Q: The target here is a response regulator from Bifidobacterium, and the binder is a 74-residue minibinder. How does the starting design sit on it?
Target sequence: MGGNEPETANVIRIGVLDNDPFALDAMCAMIAAMSRDLRIVWSTGSPAVAIEHCHNAHTRPDVLVLDMALGGITGADVCRRIRRRTSEVGIVCVTSYSTDVYRAEAIAAGAQGLLAKE
Starting binder sequence: MSRRARRERFEELRGQPVPHRLRFPDGEVVEVEVEPGGHVNEDEDDLVFELPSESILRAAALVMALLLRAFRRR

This is the structural model for those sequences.
């Protein structure tokens, strides 16, 4: 009945990006509670730091969870920057706004999906 | 695989979301559609046509399913 839960070998490394420090902390807490198979390897409020982490093989997560509204830039901008150099990270975008606003842009930028936080 | 074949494979897949169906111990089934997205550098015929690996796509699917479950508990 369970999902695909391979025995032992595959902790999924998660990076988290949200420029709102309270939202960042809340997302990290939620992710940490969701499954023992997930490990947050970094969280940041800085798009530039997140992009750098994704471009460096030592810090690249398996999945980046990122908010779409990042002040002066969007999560789609972040996705495009990451995708200029690597395909080896899954990108899951989240937003507190309607997904209709962001969905086409996020997918075009190379994200694997966009979810409403609500 | 040649550069042309990789471009053709990439174009074939990029508009084709892949359903992933995840079943949880409480009996809930969550289906997510994962966009294959990928790495394209379009500068000067230096095109790189690489999709995320299947393990990366499965990881993204799992995270999306878990987030959907967490968000829907309202």
């Amino acid at each position: 009945m369970g999902g695909n839960e391979p025995e032992t070998a595959n902790v999924i490394r998660i990076g988290v990006l949200d420029n709102d420090p309270f939202a960042l902390d809340a997302m990290c807490a939620m992710i940490a509670a969701m499954s023992r198979d997930l490990r947050i390897v970094w969280s940041t409020g800085s798009p530039a730091v997140a992009i750098e982490h994704c471009h460096n093989a030592h810090t690249r997560p398996d999945v980046l969870v990122l908010d779409m509204a990042l002040g002066g830039i969007t999560g789609a901008d972040v996705c495009r920057r990451i995708r200029r150099r690597t395909s080896e990270v899954g990108i899951v975008c989240v937003t507190s706004y309607s997904t209709d606003v962001y969905r086409a842009e996020a997918i075009a930028a190379g994200a694997q999906g966009l979810l409403a936080k609500e | 695989m040649s550069r042309r074949a990789r471009r053709e494979r990439f174009e074939e897949l990029r508009g084709q979301p892949v359903p992933h169906r995840l079943r949880f111990p409480d009996g809930e089934v969550v289906e997510v559609e994962v966009e294959p997205g990928g790495h394209v550098n379009e500068d000067e015929d230096d095109l790189v046509f690489e999709l995320p690996s299947e393990s990366i796509l499965r990881a993204a699917a799992l995270v999306m399913a878990l987030l959907l479950r967490a968000f829907r508990r309202r």

A: Its second helix does most of the covering. Binder residues L57, V63, M64, L67 and F71 lie along it, over a largely greasy surface that includes the target's M30, M34, V63, V65, V92 and L115. Beside the helix, binder V34 and E35 meet the target's Q112, while H39, L51 and P52 gather around its S87. Structures and binding calls alike are products of structure prediction, not measurement.

Q: Take H39Y and L68A together. What do the old residues do, and what happens?

A: H39 packs on the target's R85, T86 and S87, and L68 packs on its L115. The design scores level with the parent, so the parent stays. Y39 spreads further, onto R83 and R84, but A68 hardly reaches L115 and the backbone H-bond from L51 to S87 disappears. A likely reading is that the larger ring's extra contact offsets what is lost elsewhere.

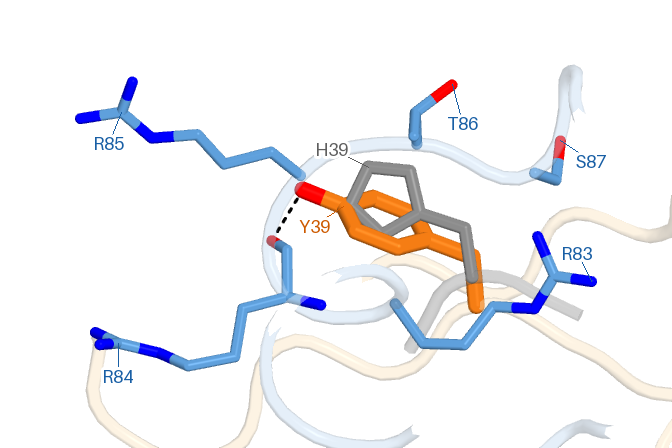
H39Y beside the target's R83, R84, R85, T86 and S87, with the old side chain gray, the new one orange and the target's residues blue. Throughout, dashed lines are the polar contacts of just the one model drawn; the description keeps to bonds found in a majority of the models.

Q: What about L51Q with L57F?

A: L51 gives S87 a backbone H-bond, and L57 packs on the target's Q112. Computed binding neither rises nor falls, and the parent is kept. Both contacts survive: Q51 still bonds through its backbone, which a new side chain need not disturb, and F57 still covers Q112.

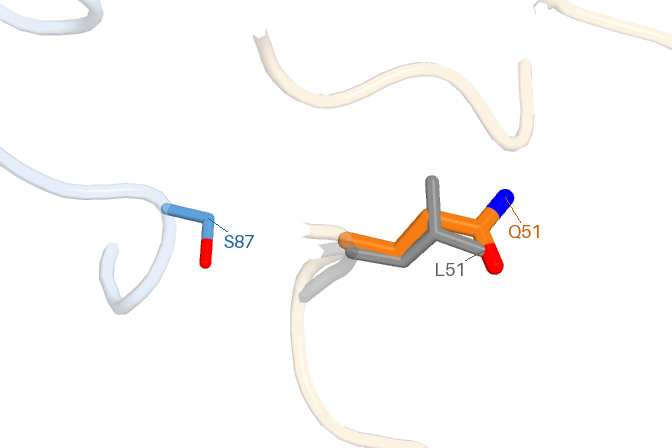
L51Q near the target's S87.

Q: Next, E35G and P52T. One removes a side chain, the other swaps a proline for a small polar residue.

A: E35 packs on the target's I107 and Q112 and also holds Q112 through its backbone. P52 packs on S87. This design is superior by the score, a plain predicted gain, and it becomes the parent. G35 gives up the packing but keeps its backbone H-bonds. T52 still packs on S87 and adds a side-chain H-bond to that residue's backbone, while R14 now packs on A109 and G110. Threonine's hydroxyl, which proline lacks, may be part of the gain, but the two swaps aren't separated.

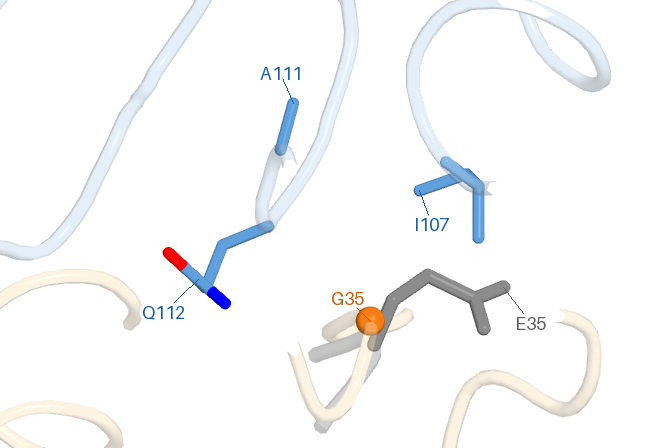
E35G near the target's I107, A111 and Q112.

Q: With G35 and T52 in place, how does E11G plus G38E do?

A: E11 only grazes the target's A108, and G38 lightly touches R83 and S87. The design is predicted to be harmful, so the parent stands. G11 has no lasting contact and E38 keeps only a light touch on R83. R14 also loses its H-bond to the backbone of A108 and its packing on A108 and A109. Glycine tends to loosen helices, so G11 may unsettle the helix that carries R14, though G38E could share the blame.

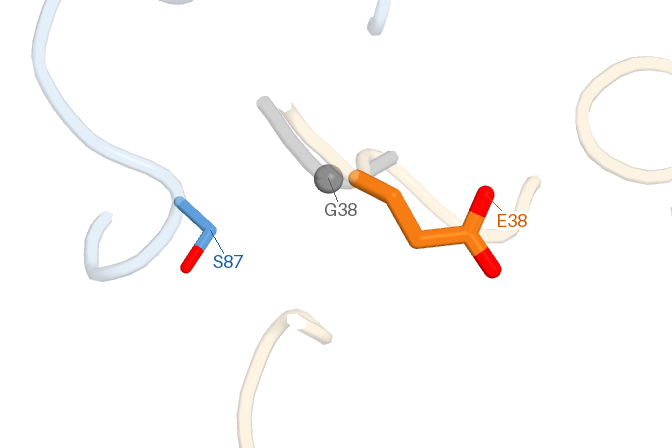
G38E near the target's S87.

Q: Then three at once: G37K, M64L and R74F.

A: G37 brushes the target's R83, G110 and Q112, M64 packs on V92, Q112, G113 and L115, and R74 grazes M30. Computed binding goes down, and the parent is unchanged. K37 and F74 find no steady contact, L64 loses Q112, and R14 no longer packs on A108, A109 or G110. New contacts from P36 to I107 and Q112, and from H39 to G110, don't make up for this. A long side chain may fit poorly where glycine had none, but the trio can't be untangled.

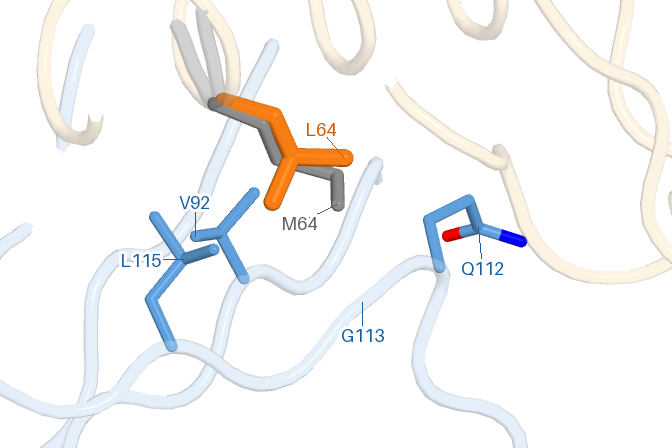
M64L against the target's V92, Q112, G113 and L115.

Q: And E33S, S53N and L62F?

A: All three old residues are marginal: E33 skims the target's Q112, S53 its E88 and L62 its I12. The design scores about even with the parent, which carries on. F62 now packs on I12 and L38, but R14 loses A109 and I56 loses D62. S33 still skims Q112, and N53 touches nothing steadily. The larger greasy ring probably gains about as much as is lost elsewhere.

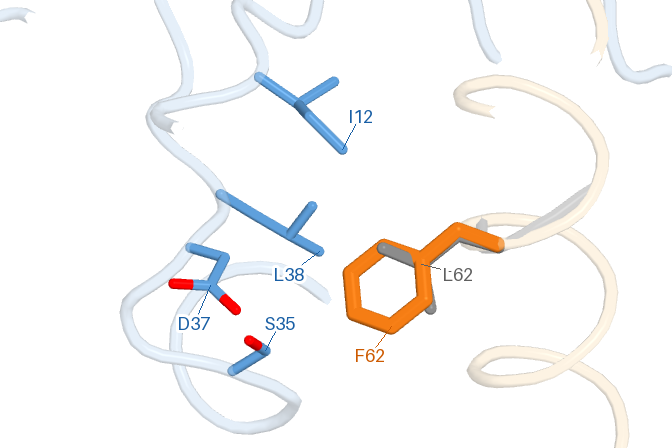
L62F near the target's I12, S35, D37 and L38.

Q: What if R14 itself changes, as R14H, alongside E33A and L66Y?

A: R14 makes a side-chain H-bond to the backbone of the target's A108 and packs on A108, A109 and G110. E33 skims Q112, and L66 packs on M34 and L38. The result is inferior by the score, and the parent remains. H14 merely grazes I107, so R14's contacts are gone. A33 still skims Q112, while Y66 keeps its packing and adds S35, with an H-bond there. Histidine's shorter reach could explain the drop, but L66Y is not cleared.

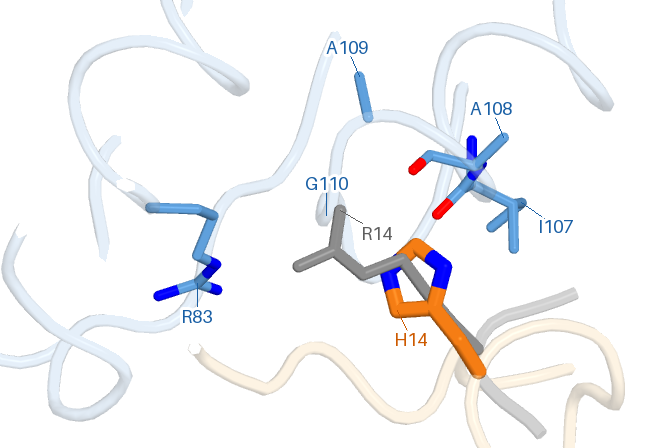
R14H near the target's R83, I107, A108, A109 and G110.

Q: Now P17A and L67I.

A: P17 packs on the target's I107, and L67 on M34, V65 and L115. The swaps are predicted to be harmless, with no real gain either, so the parent stays. A17 makes only light contact with I107. I67 trades V65 for M30, and F71 loses M27. Isoleucine is as greasy as leucine and about the same size, which fits the flat result.

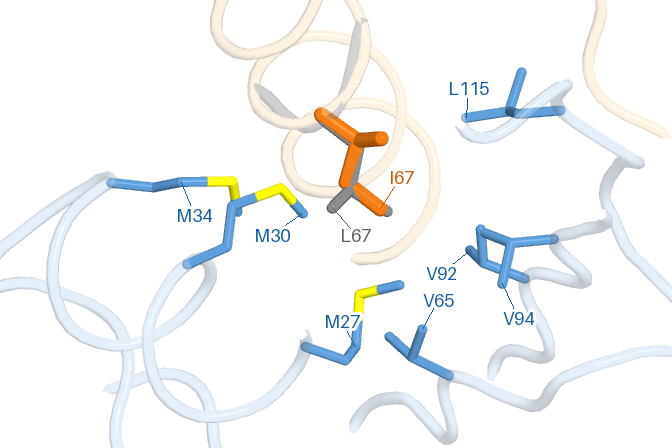
L67I among the target's M27, M30, M34, V65, V92, V94 and L115.

Q: Does a gentler change at position 14 fare differently? Try R14K with V40I and R74Q.

A: R14 has the A108 H-bond and the packing already described, V40 brushes the target's R83 and R84, and R74 brushes M30. Predicted binding is essentially unmoved, and the parent is retained. K14 keeps the H-bond to A108's backbone but not the packing. I40 touches nothing steadily, and Q74 skims M30 and K117. Lysine keeps arginine's positive charge and much of its length, which may be enough here.

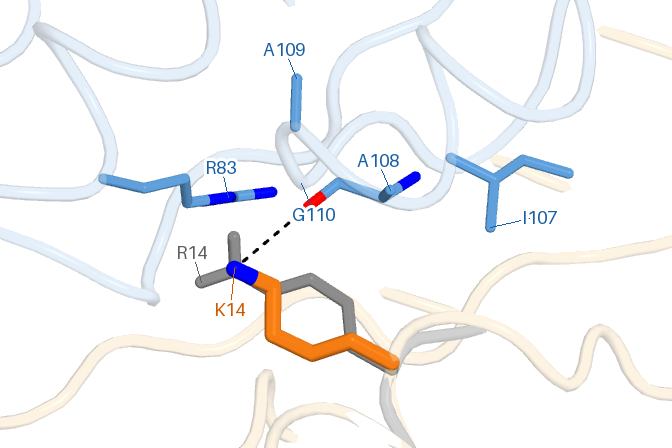
R14K near the target's R83, I107, A108, A109 and G110.

Q: E50S and L57I next?

A: E50 lightly touches the target's S87, and L57 packs on Q112. The design comes out level with the parent, so nothing is carried forward. S50 forms an H-bond with S87, H39 gains one to the backbone of R84, and R74 gains one to the backbone of K117. Against that, I57 loses Q112 and R14 loses its packing on A108, A109 and G110. The new polar contacts may simply balance the lost packing.

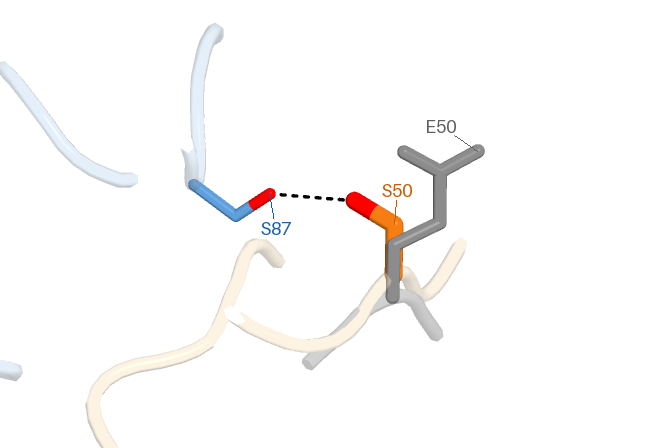
E50S near the target's S87.

Q: How about E11S, G15A and E33L?

A: These positions only graze the target: E11 at A108, G15 at I107 and E33 at Q112. Computed binding holds steady, and the parent is kept. S11 drops its faint contact, while A15 and L33 keep theirs. Residues this close to the edge probably have little to lose.

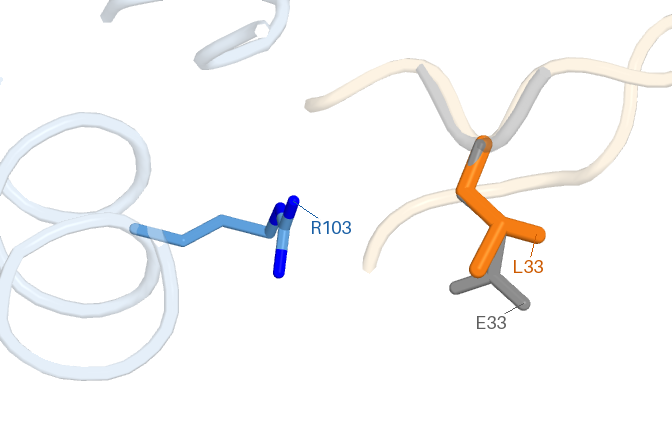
E33L near the target's R103.

Q: E33D, I56V and F71L trim or shorten three side chains. What follows?

A: E33 skims the target's Q112. I56 packs on D62, E88 and V89, and F71 covers M27, M30, V94, A116 and K117. The score barely shifts, so the parent stays. D33 still skims Q112, V56 gives up D62, and L71 retains only M30 and K117. The smaller side chains reach less but stay greasy, which may be why the loss of contact costs so little.

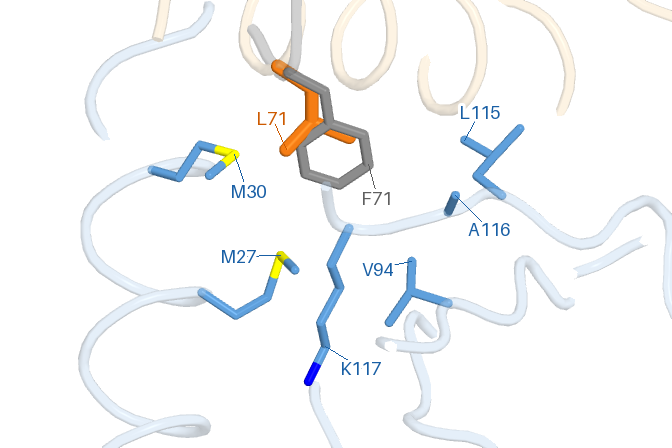
F71L near the target's M27, M30, V94, L115, A116 and K117.

Q: F71L again, this time with L68V?

A: F71 is as before, and L68 packs on the target's L115. Once more the design is on a par with the parent, which is not replaced. V68 still packs on L115, L71 again keeps M30 and K117, and L67 loses V65. With F71L neutral in two settings, the aromatic ring looks dispensable as long as something greasy replaces it.

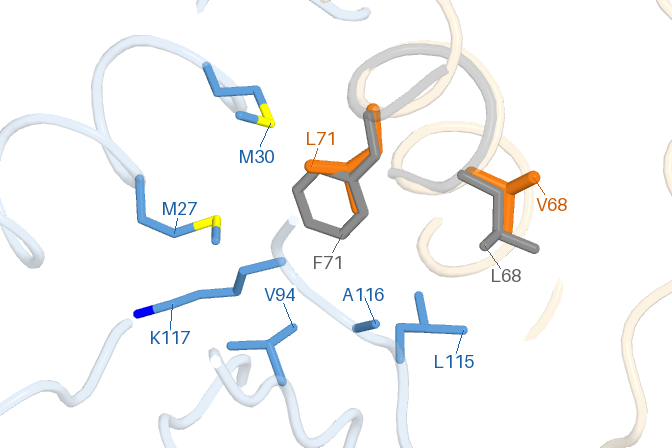
F71L and L68V near the target's M27, M30, V94, L115, A116 and K117.

Q: Consider G15R, V40L and I56V.

A: G15 skims the target's I107, V40 brushes R83 and R84, and I56 packs on D62, E88 and V89. This design scores above the parent, a plain predicted gain, and all three swaps carry forward. The contacts don't explain it. R15 still only skims I107, L40 touches just R83, and V56 loses D62. H39 gains an H-bond to the backbone of R84 but loses packing on R83. No single swap can claim the credit.

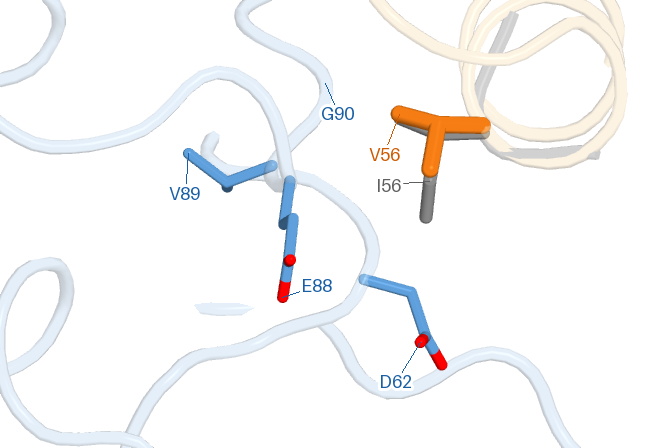
I56V near the target's D62, E88, V89 and G90.

Q: From that new parent, what do E11D, R14K and V63Y do?

A: E11 grazes the target's A108, R14 has its H-bond and packing around A108, and V63 packs on the target's own V63. The outcome is a large predicted loss, and the parent stands. Y63 reaches I31, L38, V65 and V92 but no longer packs on V63. Meanwhile A59 loses I12, M64 loses G113 and F71 loses M27. K14 packs on A108 without the H-bond, and D11 touches nothing steadily. Since R14K was harmless earlier, tyrosine's bulk in a spot that held valine is the leading suspect, though not an isolated one.

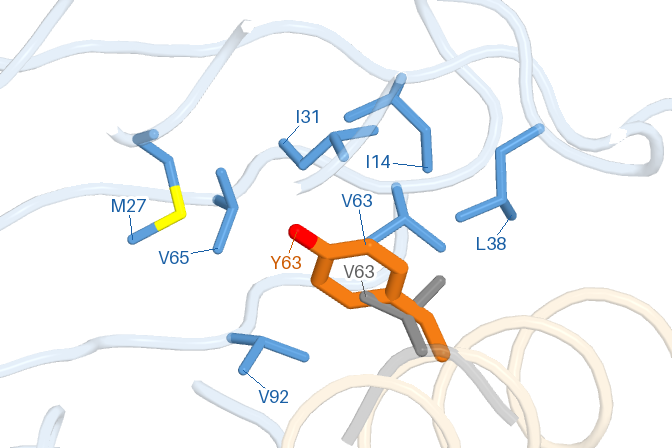
V63Y among the target's I14, M27, I31, L38, V63, V65 and V92.

Q: G37T with L68M looks milder. Is it?

A: G37 brushes the target's R83, G110 and Q112, and L68 packs on L115. Yet this too scores far below the parent, which is kept. M68 still packs on L115, and T37 still touches G110 and Q112. What goes is the H-bond from H39 to R83's backbone, the one from T52 to S87's backbone, and R14's packing on G110. Glycine is unusually flexible, so any side chain at 37 may disturb the nearby loop, but L68M was not tested apart.

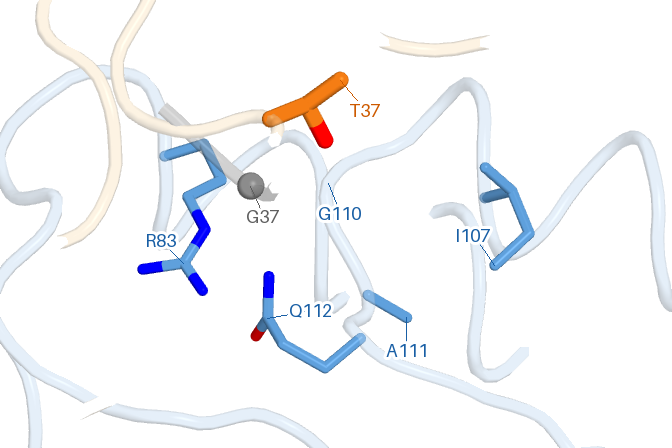
G37T near the target's R83, I107, G110, A111 and Q112.

Q: L62Q and F71W: one more polar, one larger.

A: L62 grazes the target's I12, and F71 packs on M27, M30, A116 and K117. The design neither gains nor loses by prediction, so the parent holds. Q62 packs on I12. W71 drops M27 but adds V94, L115 and E118, while L66 picks up S35 and M64 loses G113. Tryptophan's extra size buys contact here, but no predicted advantage.

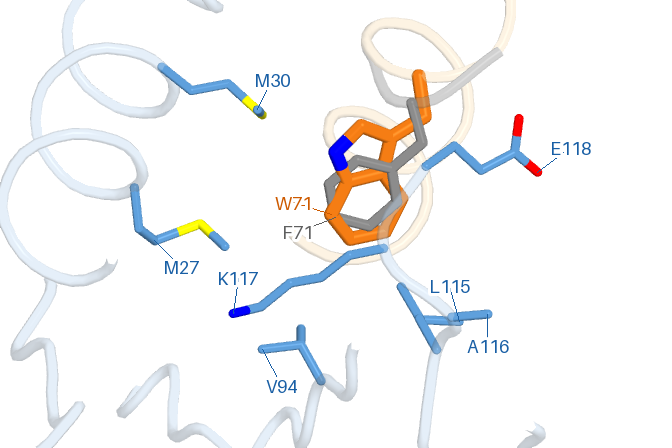
F71W near the target's M27, M30, V94, L115, A116, K117 and E118.

Q: H39Y was tried at the outset. What about H39Y with T52P now?

A: In this parent, H39 makes side-chain H-bonds to the backbone of the target's R83 and R84 and packs on R85, T86 and S87. T52 bonds to S87's backbone and packs there. The pair is predicted to be harmful, and the parent is unchanged. Y39 packs on R84, R85, T86 and S87, and P52 on S87, but all those side-chain H-bonds are gone, and V56 loses E88. Losing polar contacts at both positions is a plausible cause, with the shares unknown.

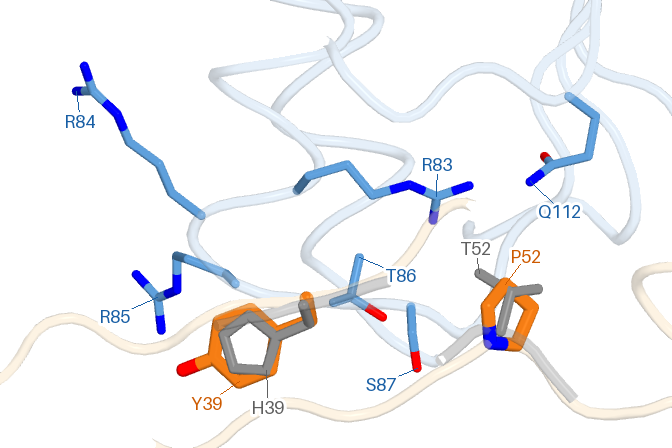
H39Y and T52P near the target's R83, R84, R85, T86, S87 and Q112.

Q: And H39N, L57E and L67Y?

A: H39 is as just described, L57 packs on the target's Q112, and L67 packs on M34 and L115. Computed binding falls, and the parent survives. N39 keeps the packing but not the H-bonds, and E57 has no steady contact. Y67 gains M30, V94 and A116, plus H-bonds to the backbone of A116 and K117, so more contact doesn't mean a better score. A charged E57 where greasy residues had been harmless may hurt, but three swaps came together.

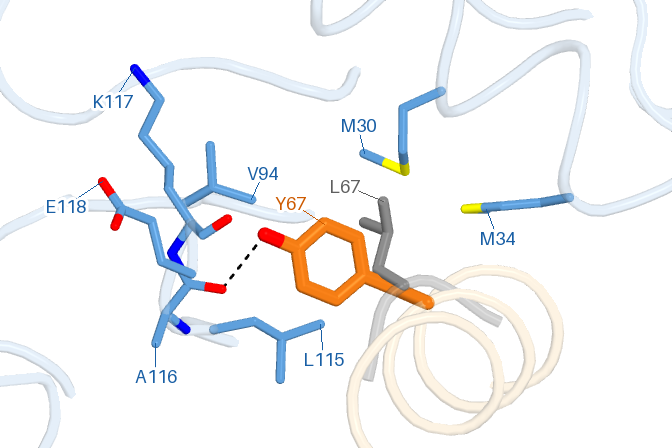
L67Y near the target's M30, M34, V94, L115, A116, K117 and E118.

Q: So which design is best overall, and how does it compare with the start?

A: It is the parent that includes E35G, P52T, G15R, V40L and I56V. It scores far above the starting design, and its modelled interface is a confident prediction.
Best binder sequence: MSRRARRERFEELRRQPVPHRLRFPDGEVVEVEVGPGGHLNEDEDDLVFELTSESVLRAAALVMALLLRAFRRR

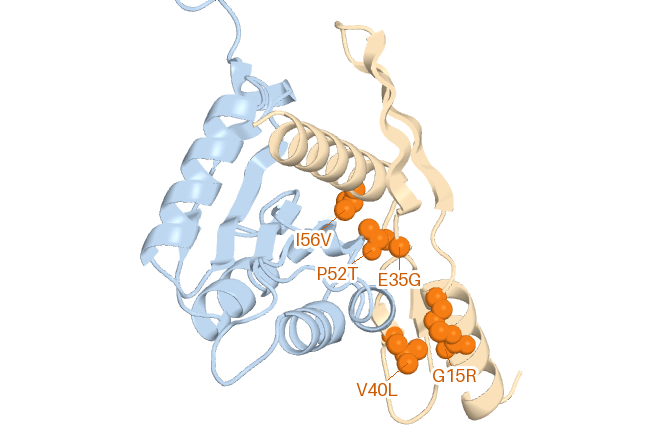
The whole complex, with the target pale blue, the binder pale orange and the side chains that differ from the start shown as orange spheres.

Q: What, then, does this target want from a binder?

A: The predictions favor a greasy helix over the target's M30, M34, V92 and L115, carried by binder M64, L67 and F71. Position 71 accepts leucine or tryptophan, and 67 accepts isoleucine. At 57, leucine, phenylalanine and isoleucine all hold up; a negative charge there is best avoided, with some doubt. Position 63 seems to want something as small as valine, and tyrosine is the risk. Position 68 is forgiving: alanine and valine were harmless, and methionine failed only alongside G37T.

Around the target's S87 and Q112, the favored pattern is compact and polar: glycine at 35 for its backbone H-bonds, threonine at 52, and histidine at 39, where tyrosine was harmless at first but part of a losing pair later. Glycine at 37 looks worth keeping, since both designs that replaced it lost, each with other swaps present. At 14, a long, positively charged side chain suits the backbone of A108; lysine was harmless once, while histidine was part of a loss. The gain that came with R15, L40 and V56 is best kept as a set, because the contacts don't show which of them matters.